# Fitting a helical minibinder to a transposase domain

A site that mixes oily and charged side chains poses two problems at once. A binder has to cover the hydrophobic surface without stripping water from polar groups it cannot pair. Here, residues such as F6, V10 and F110 share the target's surface with E2, R9, D113 and E117.

The target is a transposase IS204/IS1001/IS1096/IS1165 zinc-finger domain-containing protein from an uncultured Desulfobacterium species, and the sequence may cover just one domain. Every structure and binding effect below is computed, and none has been measured.

Target sequence: MEETAFFTRVLGITRPWFITKAELKQTEKRVDIYIDHSSGFAFPCPKCQRLCSVYDHMKEREFRHLNVCQMATFIHVRLPRIECPEHGVLQIVSGLGEENSGMTYEFESFVLDLEQECSIESVCRLLDMNWHP

Starting binder: SLRRILRRYLEFYERTFRIMREFLQEARRSGDDDDDGDFDEYFGDGNDDFFRWLEEFYEEDEENLKEFREAFERFEERERRRRRRRRSRHQ

Structure prediction before any mutation:
Amino acid sequence: MEETAFFTRVLGITRPWFITKAELKQTEKRVDIYIDHSSGFAFPCPKCQRLCSVYDHMKEREFRHLNVCQMATFIHVRLPRIECPEHGVLQIVSGLGEENSGMTYEFESFVLDLEQECSIESVCRLLDMNWHP
Amino acid sequence: SLRRILRRYLEFYERTFRIMREFLQEARRSGDDDDDGDFDEYFGDGNDDFFRWLEEFYEEDEENLKEFREAFERFEERERRRRRRRRSRHQ
């Protein structure tokens, strides 16, 4: 899987995570990256950091990332919920982005920097040569 | 500042391009060693599409990266001149 090896290096994806599929959609100038985690991996409880077994997985989430090879790049994941003996069933902290965000930390940081330095209209024009609301 | 934003984007662009170049070089060494063609027959042309796409993109986009870097350097020079003029006016 040559494309998964390439995108693993570019996106810095590390254990326990790995890419299961990379879909290049050339006509849309878009790439969709699907990640999963190692079977049996125990994740820390968000409240107490105790390593807990996976209970189930949430519906697939999509995170916008920085453009790779001039393509809009989206990371897809089914984030696990873990079962903590003390705190019950909780979603893990993803490390990709904020819980209610559709952006990776990297992309969000880039956008926020732009907003601080430029008017919102200017940011939209600078980015929206390839962007729609 | 706009300079910082463009610098961050240029750094990401250059890093991605380095990884792309290294990846293609690794693939060429393997291919040059006597690639037999059974590989393509086994999976069909679909498995070659990514390498071709990436190689074509690299060749086409290399000039764009050079142009972006040069434009950024001109932008930085204009910013240095503007800062010197502002200091002179306040004297």
């Amino acid at each position: 899987m040559e494309e998964t090896a390439f995108f693993t290096r570019v996106l810095g994806i590390t254990r326990p995570w790995f890419i299961t599929k990379a879909e290049l959609k050339q006509t849309e100038k878009r790439v969709d990256i699907y990640i999963d985690h190692s079977s049996g991996f125990a994740f820390p409880c968000p409240k107490c950091q105790r390593l807990c077994s996976v209970y189930d997985h949430m519906k697939e989430r999509e995170f916008r990332h920085l453009n790779v090879c001039q393509m809009a790049t989206f990371i897809h994941v089914r984030l696990p919920r873990i079962e903590c003996p003390e705190h019950g069933v909780l979603q893990i902290v993803s490390g990709l982005g904020e819980e209610n965000s559709g952006m990776t930390y990297e992309f969000e940081s880039f956008v926020l920097d732009l907003e601080q330095e430029c008017s919102i209209e200017s940011v939209c024009r600078l980015l929206d040569m390839n962007w729609h609301p | 500042s706009l300079r910082r934003i463009l610098r961050r984007y240029l750094e990401f662009y250059e890093r991605t391009f380095r990884i792309m170049r290294e990846f293609l070089q690794e693939a060429r060494r393997s291919g040059d060693d006597d690639d037999d063609g059974d590989f393509d027959e086994y999976f069909g042309d679909g498995n070659d599409d990514f390498f071709r796409w990436l190689e074509e993109f690299y060749e086409e986009d290399e000039e764009n990266l050079k142009e972006f870097r040069e434009a950024f350097e001109r932008f930085e020079e204009r910013e240095r001149r503007r800062r010197r003029r502002r200091r002179s006016r306040h004297q």

The 91-residue binder meets the target mainly through helices 1 and 3. Each round mutates the parent, the best design so far, and is judged against it. All mutations are in the binder.

## 1. What do L2V and Y9I do to helix 1?

Result: The pair is predicted to destabilize the complex severely. In the parent, L2 only grazes target E117, and Y9 brushes target Q70 and F110. The mutant has no reliable placement on the target. Both new residues are beta-branched, which tends to suit helices less well, but such faint contacts do not explain so large a loss.

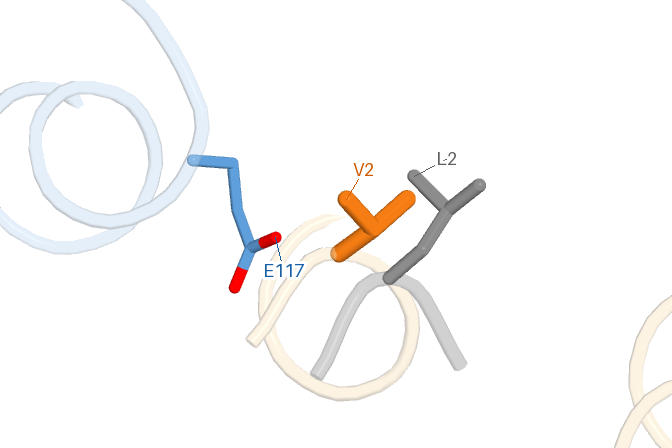
L2V beside target E117, with the old side chain gray, the new one orange and target residues blue. These views use one predicted model apiece and draw its polar contacts as dashes; the discussion ignores those that don't recur across predictions.

## 2. How does helix 3 respond to D61S?

Result: This mutation is predicted to stabilize the complex, and it is carried forward. D61 hardly reaches target Q70, whereas S61 hydrogen-bonds to it and rests against target C69. Binder Y9 gains a hydrogen bond to the C69 backbone, and Y13 settles against C69, although a few contacts elsewhere lapse. A small, neutral hydroxyl probably fits beside this loop more easily than a carboxylate, which is costly to bury.

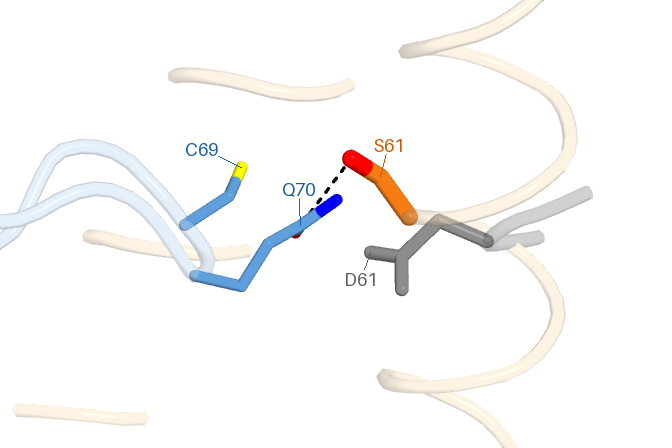
D61S with target C69 and Q70.

## 3. What happens with R15M in helix 1 and F57Y in helix 3?

Result: A large destabilization is predicted. R15 hydrogen-bonds to the backbone of target R9 and V10, which methionine's side chain cannot do, and M15 merely skims V10. Y57 keeps the phenylalanine's contacts with target C69 and Q70 but loses M71. The missing hydrogen bonds are a plausible cause, though the two effects cannot be separated.

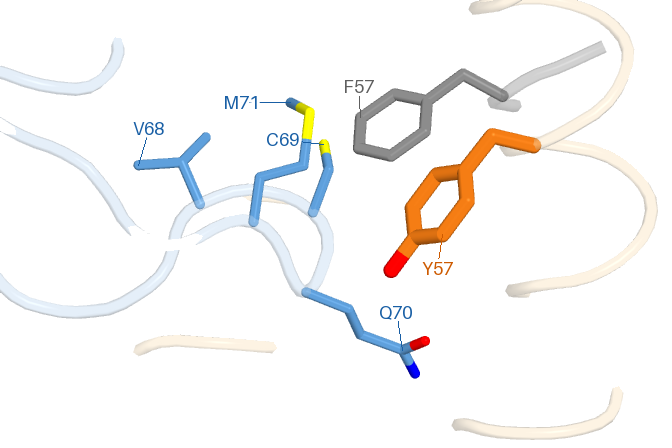
F57Y with target V68, C69, Q70 and M71.

## 4. What comes of I5M in helix 1 and N64Q in helix 3?

Result: Together they are predicted to destabilize the complex. M5 still lies against target F110 and L114 but gives up D113, while Q64 preserves the hydrogen bond to target Q70. Binder Y9, Y13 and T16 all lose contact with target C69, suggesting that these longer side chains may alter how the helices sit.

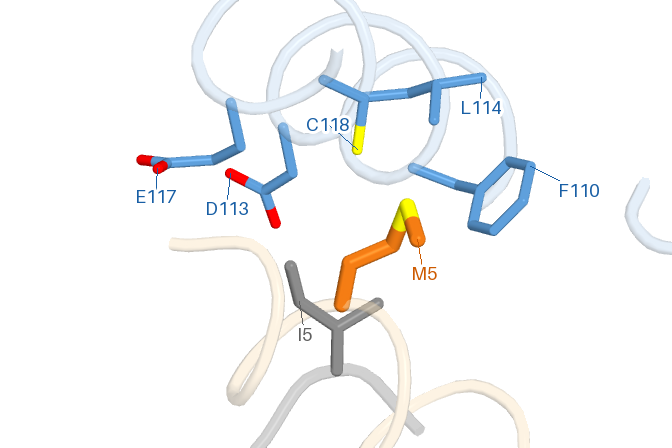
I5M with target F110, D113, L114, E117 and C118.

## 5. How do S1K at the N-terminus and F51I in helix 3 fare?

Result: The complex is predicted to be less stable. K1 makes fuller contact with target E117 than serine does, but forms no salt bridge. F51 leans on target E2, and I51 finds no lasting partner. A lysine at a flexible chain end may be poor compensation for the ring's contact.

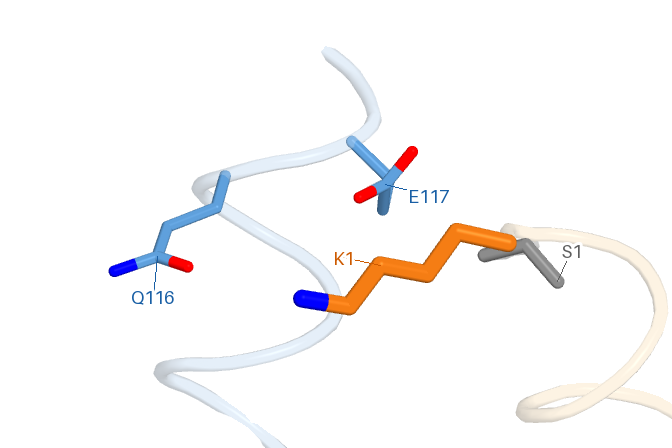
S1K with target Q116 and E117.

## 6. What follows from G31R in helix 1 and W53F in helix 3?

Result: Predicted stability falls sharply. Position 31 stays clear of the target as either residue. F53 retains tryptophan's contacts with target L24, Q26 and M71 and adds C69, so missing partners at that position do not explain the outcome. The smaller ring may bury less surface, or replacing glycine may disturb the binder's own fold.

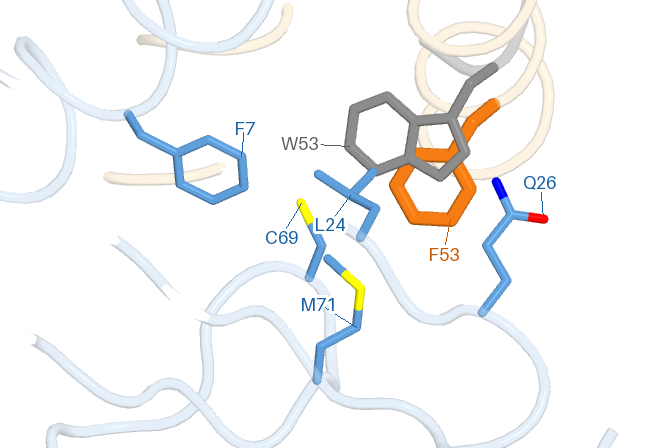
W53F with target F7, L24, Q26, C69 and M71.

## 7. What do F51Y and W53V do to helix 3?

Result: This combination is predicted to destabilize the complex. Y51 meets target E2 just as phenylalanine does. V53 reaches target L24 and Q26 but no longer M71, and binder F57 trades target Q70 for L24. Valine probably leaves part of tryptophan's space unfilled, although the tyrosine could also contribute.

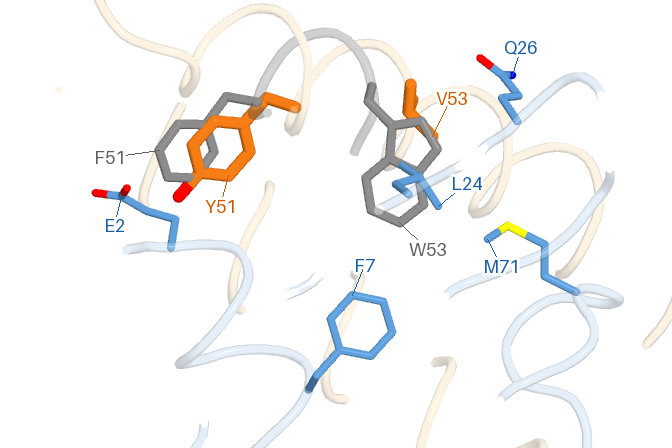
W53V and F51Y with target E2, F7, L24, Q26 and M71.

## 8. What is the effect of F50V in helix 3?

Result: On its own, this mutation is predicted to destabilize the complex greatly. F50 spans target E2, E3 and F6 on the N-terminal helix, and with valine the binder has no dependable docking position. Both residues are hydrophobic, so the ring's reach and flat face are probably what matter.

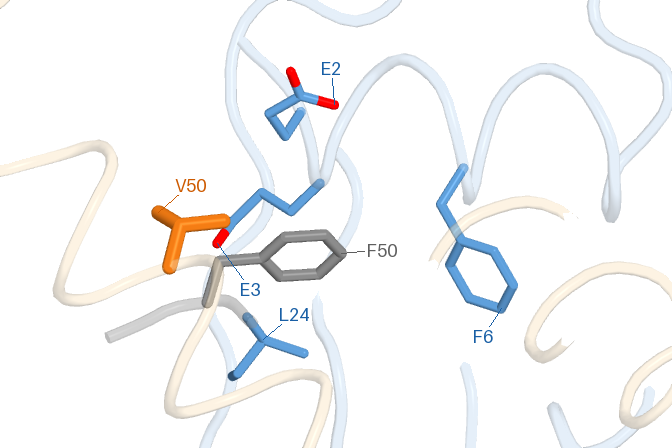
F50V with target E2, E3, F6 and L24.

## 9. How does helix 1 take T16I?

Result: The prediction is a strongly destabilized complex. T16 sits against target V10 and C69, while the mutant cannot be positioned with confidence. Isoleucine replaces threonine's hydroxyl with a bulkier ethyl group. Even among nonpolar neighbors, this spot may lack room for it.

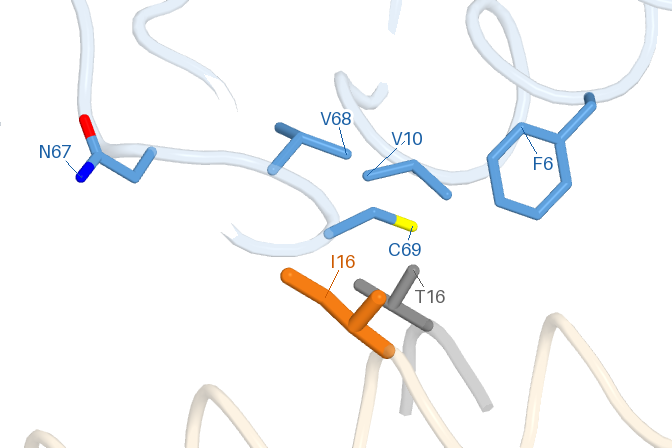
T16I with target F6, V10, N67, V68 and C69.

## 10. What happens when I5V accompanies T16I in helix 1?

Result: A steep loss of stability is again predicted. In the parent, I5 touches target F110, D113 and L114, and T16 touches V10 and C69. The mutant's placement is uncertain. Since T16I alone has this effect, we learn only that shortening position 5 does not rescue it.

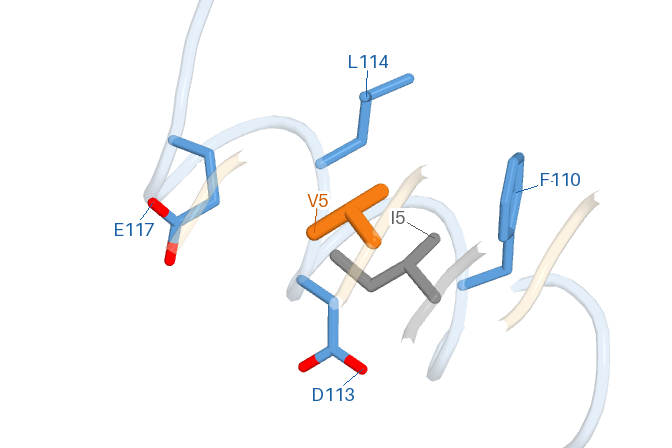
I5V with target F110, D113, L114 and E117.

## 11. What do M20T and E22R change in helix 1?

Result: They are predicted to destabilize the complex. M20 covers target F6 and C69, but the shorter threonine scarcely reaches F6. Reversing the charge at position 22 removes a salt bridge to target R9, although binder E26 forms one instead. Lost hydrophobic cover and charge repulsion could each play a part.

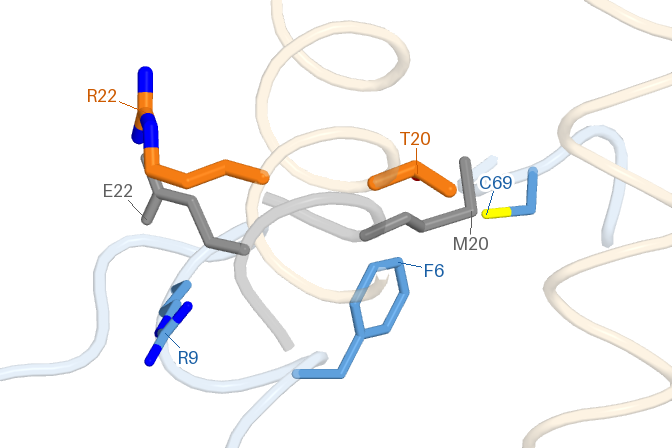
M20T and E22R with target F6, R9 and C69.

## 12. How do L2Y and R4F affect the start of helix 1?

Result: The pair brings a large predicted destabilization. Position 2 moves from target E117 to C118, and position 4 makes no consistent contact before or after. Farther along, binder Y9 and Y13 lose their hold on target C69 and Q70. The added rings may shift the helix, and F4 adds oily surface with no target partner.

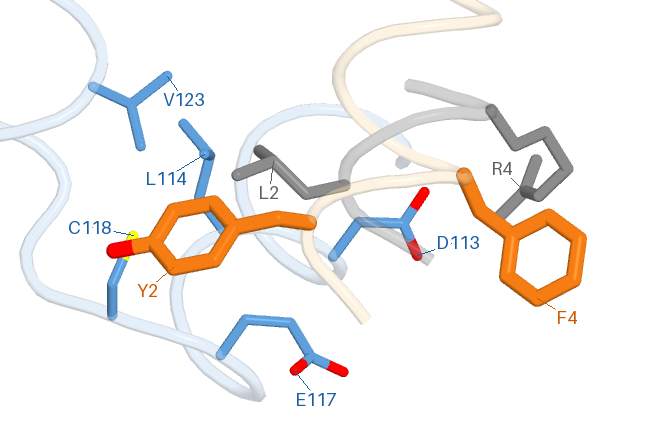
L2Y and R4F with target D113, L114, E117, C118 and V123.

## 13. What does E60A do in helix 3?

Result: This single change is predicted to destabilize the complex severely. E60 forms a salt bridge with target K29 and both touches and hydrogen-bonds to target Q70. Alanine can supply neither polar interaction, and no trustworthy bound arrangement emerges. Since alanine suits helices well, the lost interactions are the likelier cause.

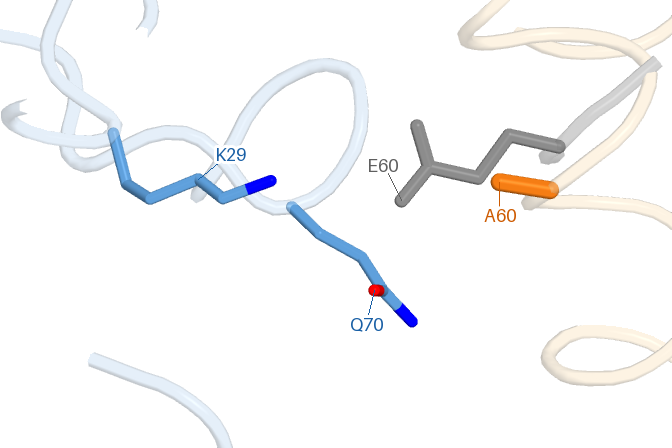
E60A with target K29 and Q70.

## 14. What comes of Y13W in helix 1 and F50A in helix 3?

Result: The mutant complex is predicted to be far less stable. Y13 lies against target C69 and hydrogen-bonds to Q70, while F50 covers target E2, E3 and F6. With both replaced, the binding geometry is unresolved. Given round 8, removing the ring at position 50 could be enough, which leaves W13's effect unknown.

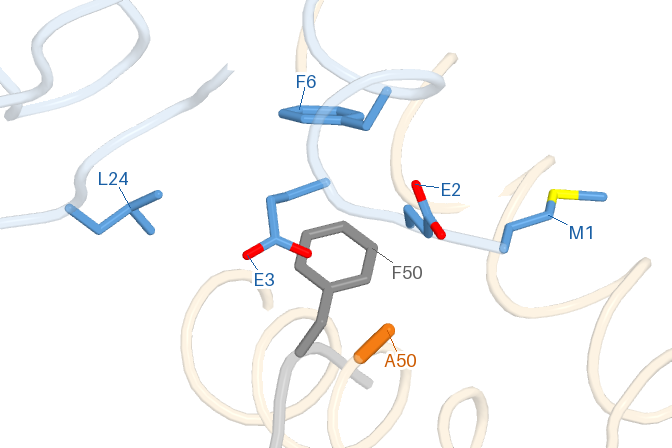
F50A with target M1, E2, E3, F6 and L24.

## 15. How does helix 3 handle F50Y and F51K?

Result: Destabilization is predicted. Y50 keeps target E2 and E3 but loses F6, and K51 forms no lasting contact despite the acidic E2 nearby. Binder L54 also leaves F6, while W53 moves onto it from target M71. The loss is smaller than with valine or alanine at position 50, consistent with a ring preserving part of the fit.

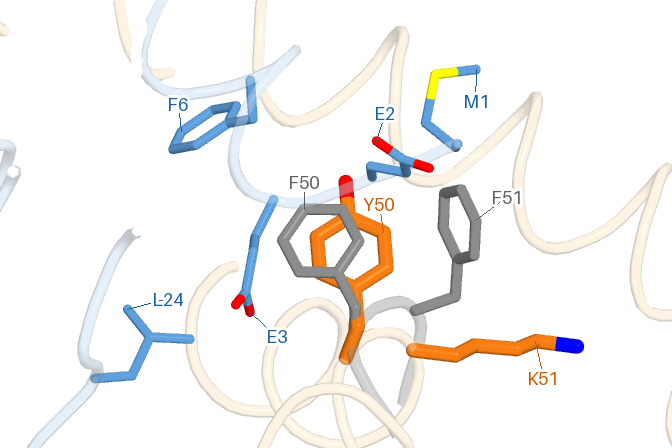
F50Y and F51K with target M1, E2, E3, F6 and L24.

## 16. What follows from F12Y in helix 1 and F68L in helix 3?

Result: These mutations are predicted to stabilize the complex, and both join D61S in the parent. F12 only brushes target V10, L66 and N67, whereas Y12 settles against L66. F68 has no regular target partner, but L68 meets target L127. Binder L2 and A71 also reach target L126 and L127, and R74 forms a salt bridge with target D128. Engaging this leucine-rich patch plausibly helps, though neither mutation is tested alone.

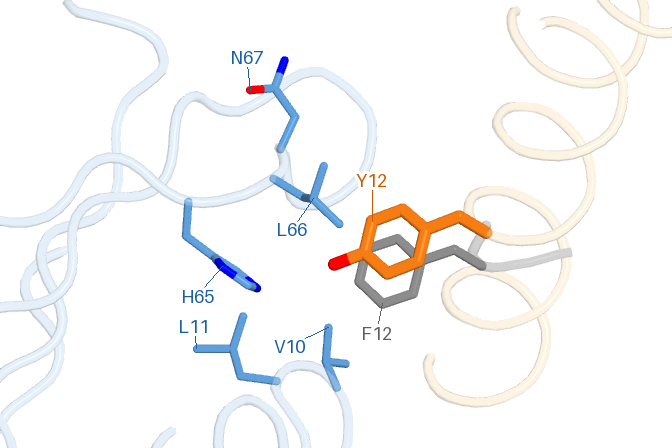
F12Y with target V10, L11, H65, L66 and N67.

## 17. What do N47D and F57Q do to helix 3?

Result: The complex is predicted to become more stable, and both mutations are kept. Position 47 stays peripheral, with aspartate skimming target M1 and E3 as well as E2. F57 touches target V68 through M71, while Q57 retains only C69.

The binder also shifts on the target. Its R8, Y9 and Y12 gain hydrogen bonds to target S109, D113 and the N67 backbone, respectively, while Y13 leaves C69 and Q70. Giving up the rigid ring may allow this new seating, but N47D could share the credit.

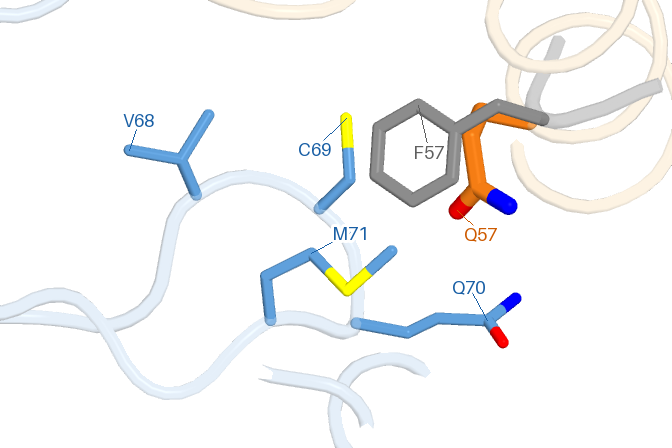
F57Q with target V68, C69, Q70 and M71.

## 18. What is the effect of G46R and N64K in helix 3?

Result: Predicted stability is essentially unchanged, so the parent stays. Position 46 has no persistent target contact as either residue. N64, which now rests on target M129 and hydrogen-bonds to its backbone, becomes a lysine that just grazes target D128. The contacts do not show why this costs so little.

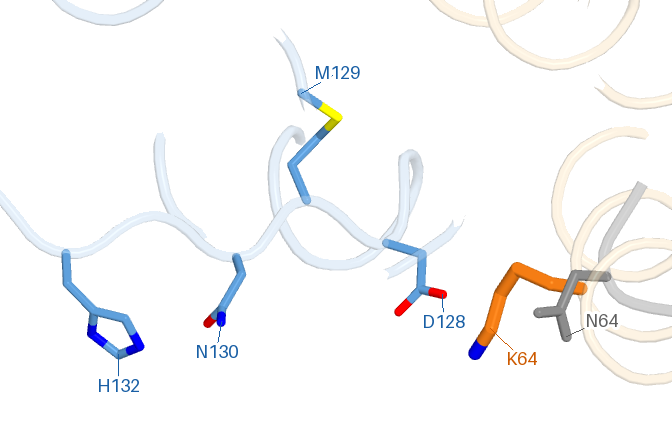
N64K with target D128, M129, N130 and H132.

## What this target wants from a binder

The best design comes from round 17 and carries F12Y, N47D, F57Q, D61S and F68L. It is predicted to form a far more stable complex than the starting binder, with a confidently modelled interface.

Final binder: SLRRILRRYLEYYERTFRIMREFLQEARRSGDDDDDGDFDEYFGDGDDDFFRWLEEQYEESEENLKELREAFERFEERERRRRRRRRSRHQ

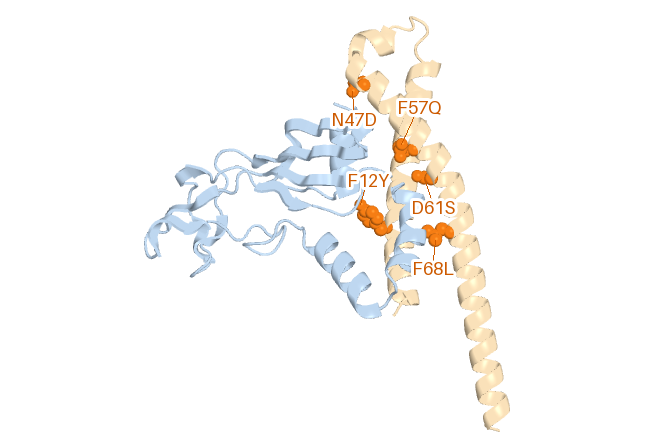
The final complex, with the target pale blue, the binder pale orange and the side chains that differ from the start as orange spheres.

The predictions favor hydrophobic cover around target F6, supplied by binder I19, M20, F23, F50, W53 and L54. The clearest needs are a phenylalanine-like ring at position 50 and a compact residue such as threonine at 16. Tryptophan at 53 and an aromatic at 51 also look preferable, though that evidence comes from paired mutations.

Around this core, the modelled interface uses matched polar groups. Binder R4 and R8 pair with target D113, which also hydrogen-bonds to Y9. Binder E22 pairs with target R9, and R15 bonds to the backbone of target R9 and V10. Serine at 61 and glutamate at 60 are each favored in single-mutation comparisons, although neither remains a steady contact after the binder shifts. Y12 with L68, and D47 with Q57, are favored as pairs, with L68 ending up against target L126 and M129.

The predictions argue against shrinking the rings at 50 and 53, putting isoleucine at 16, or removing polar side chains that pair with the target at 15, 22 and 60. They favor hydrophobic bulk only where the target has room and a surface to meet it.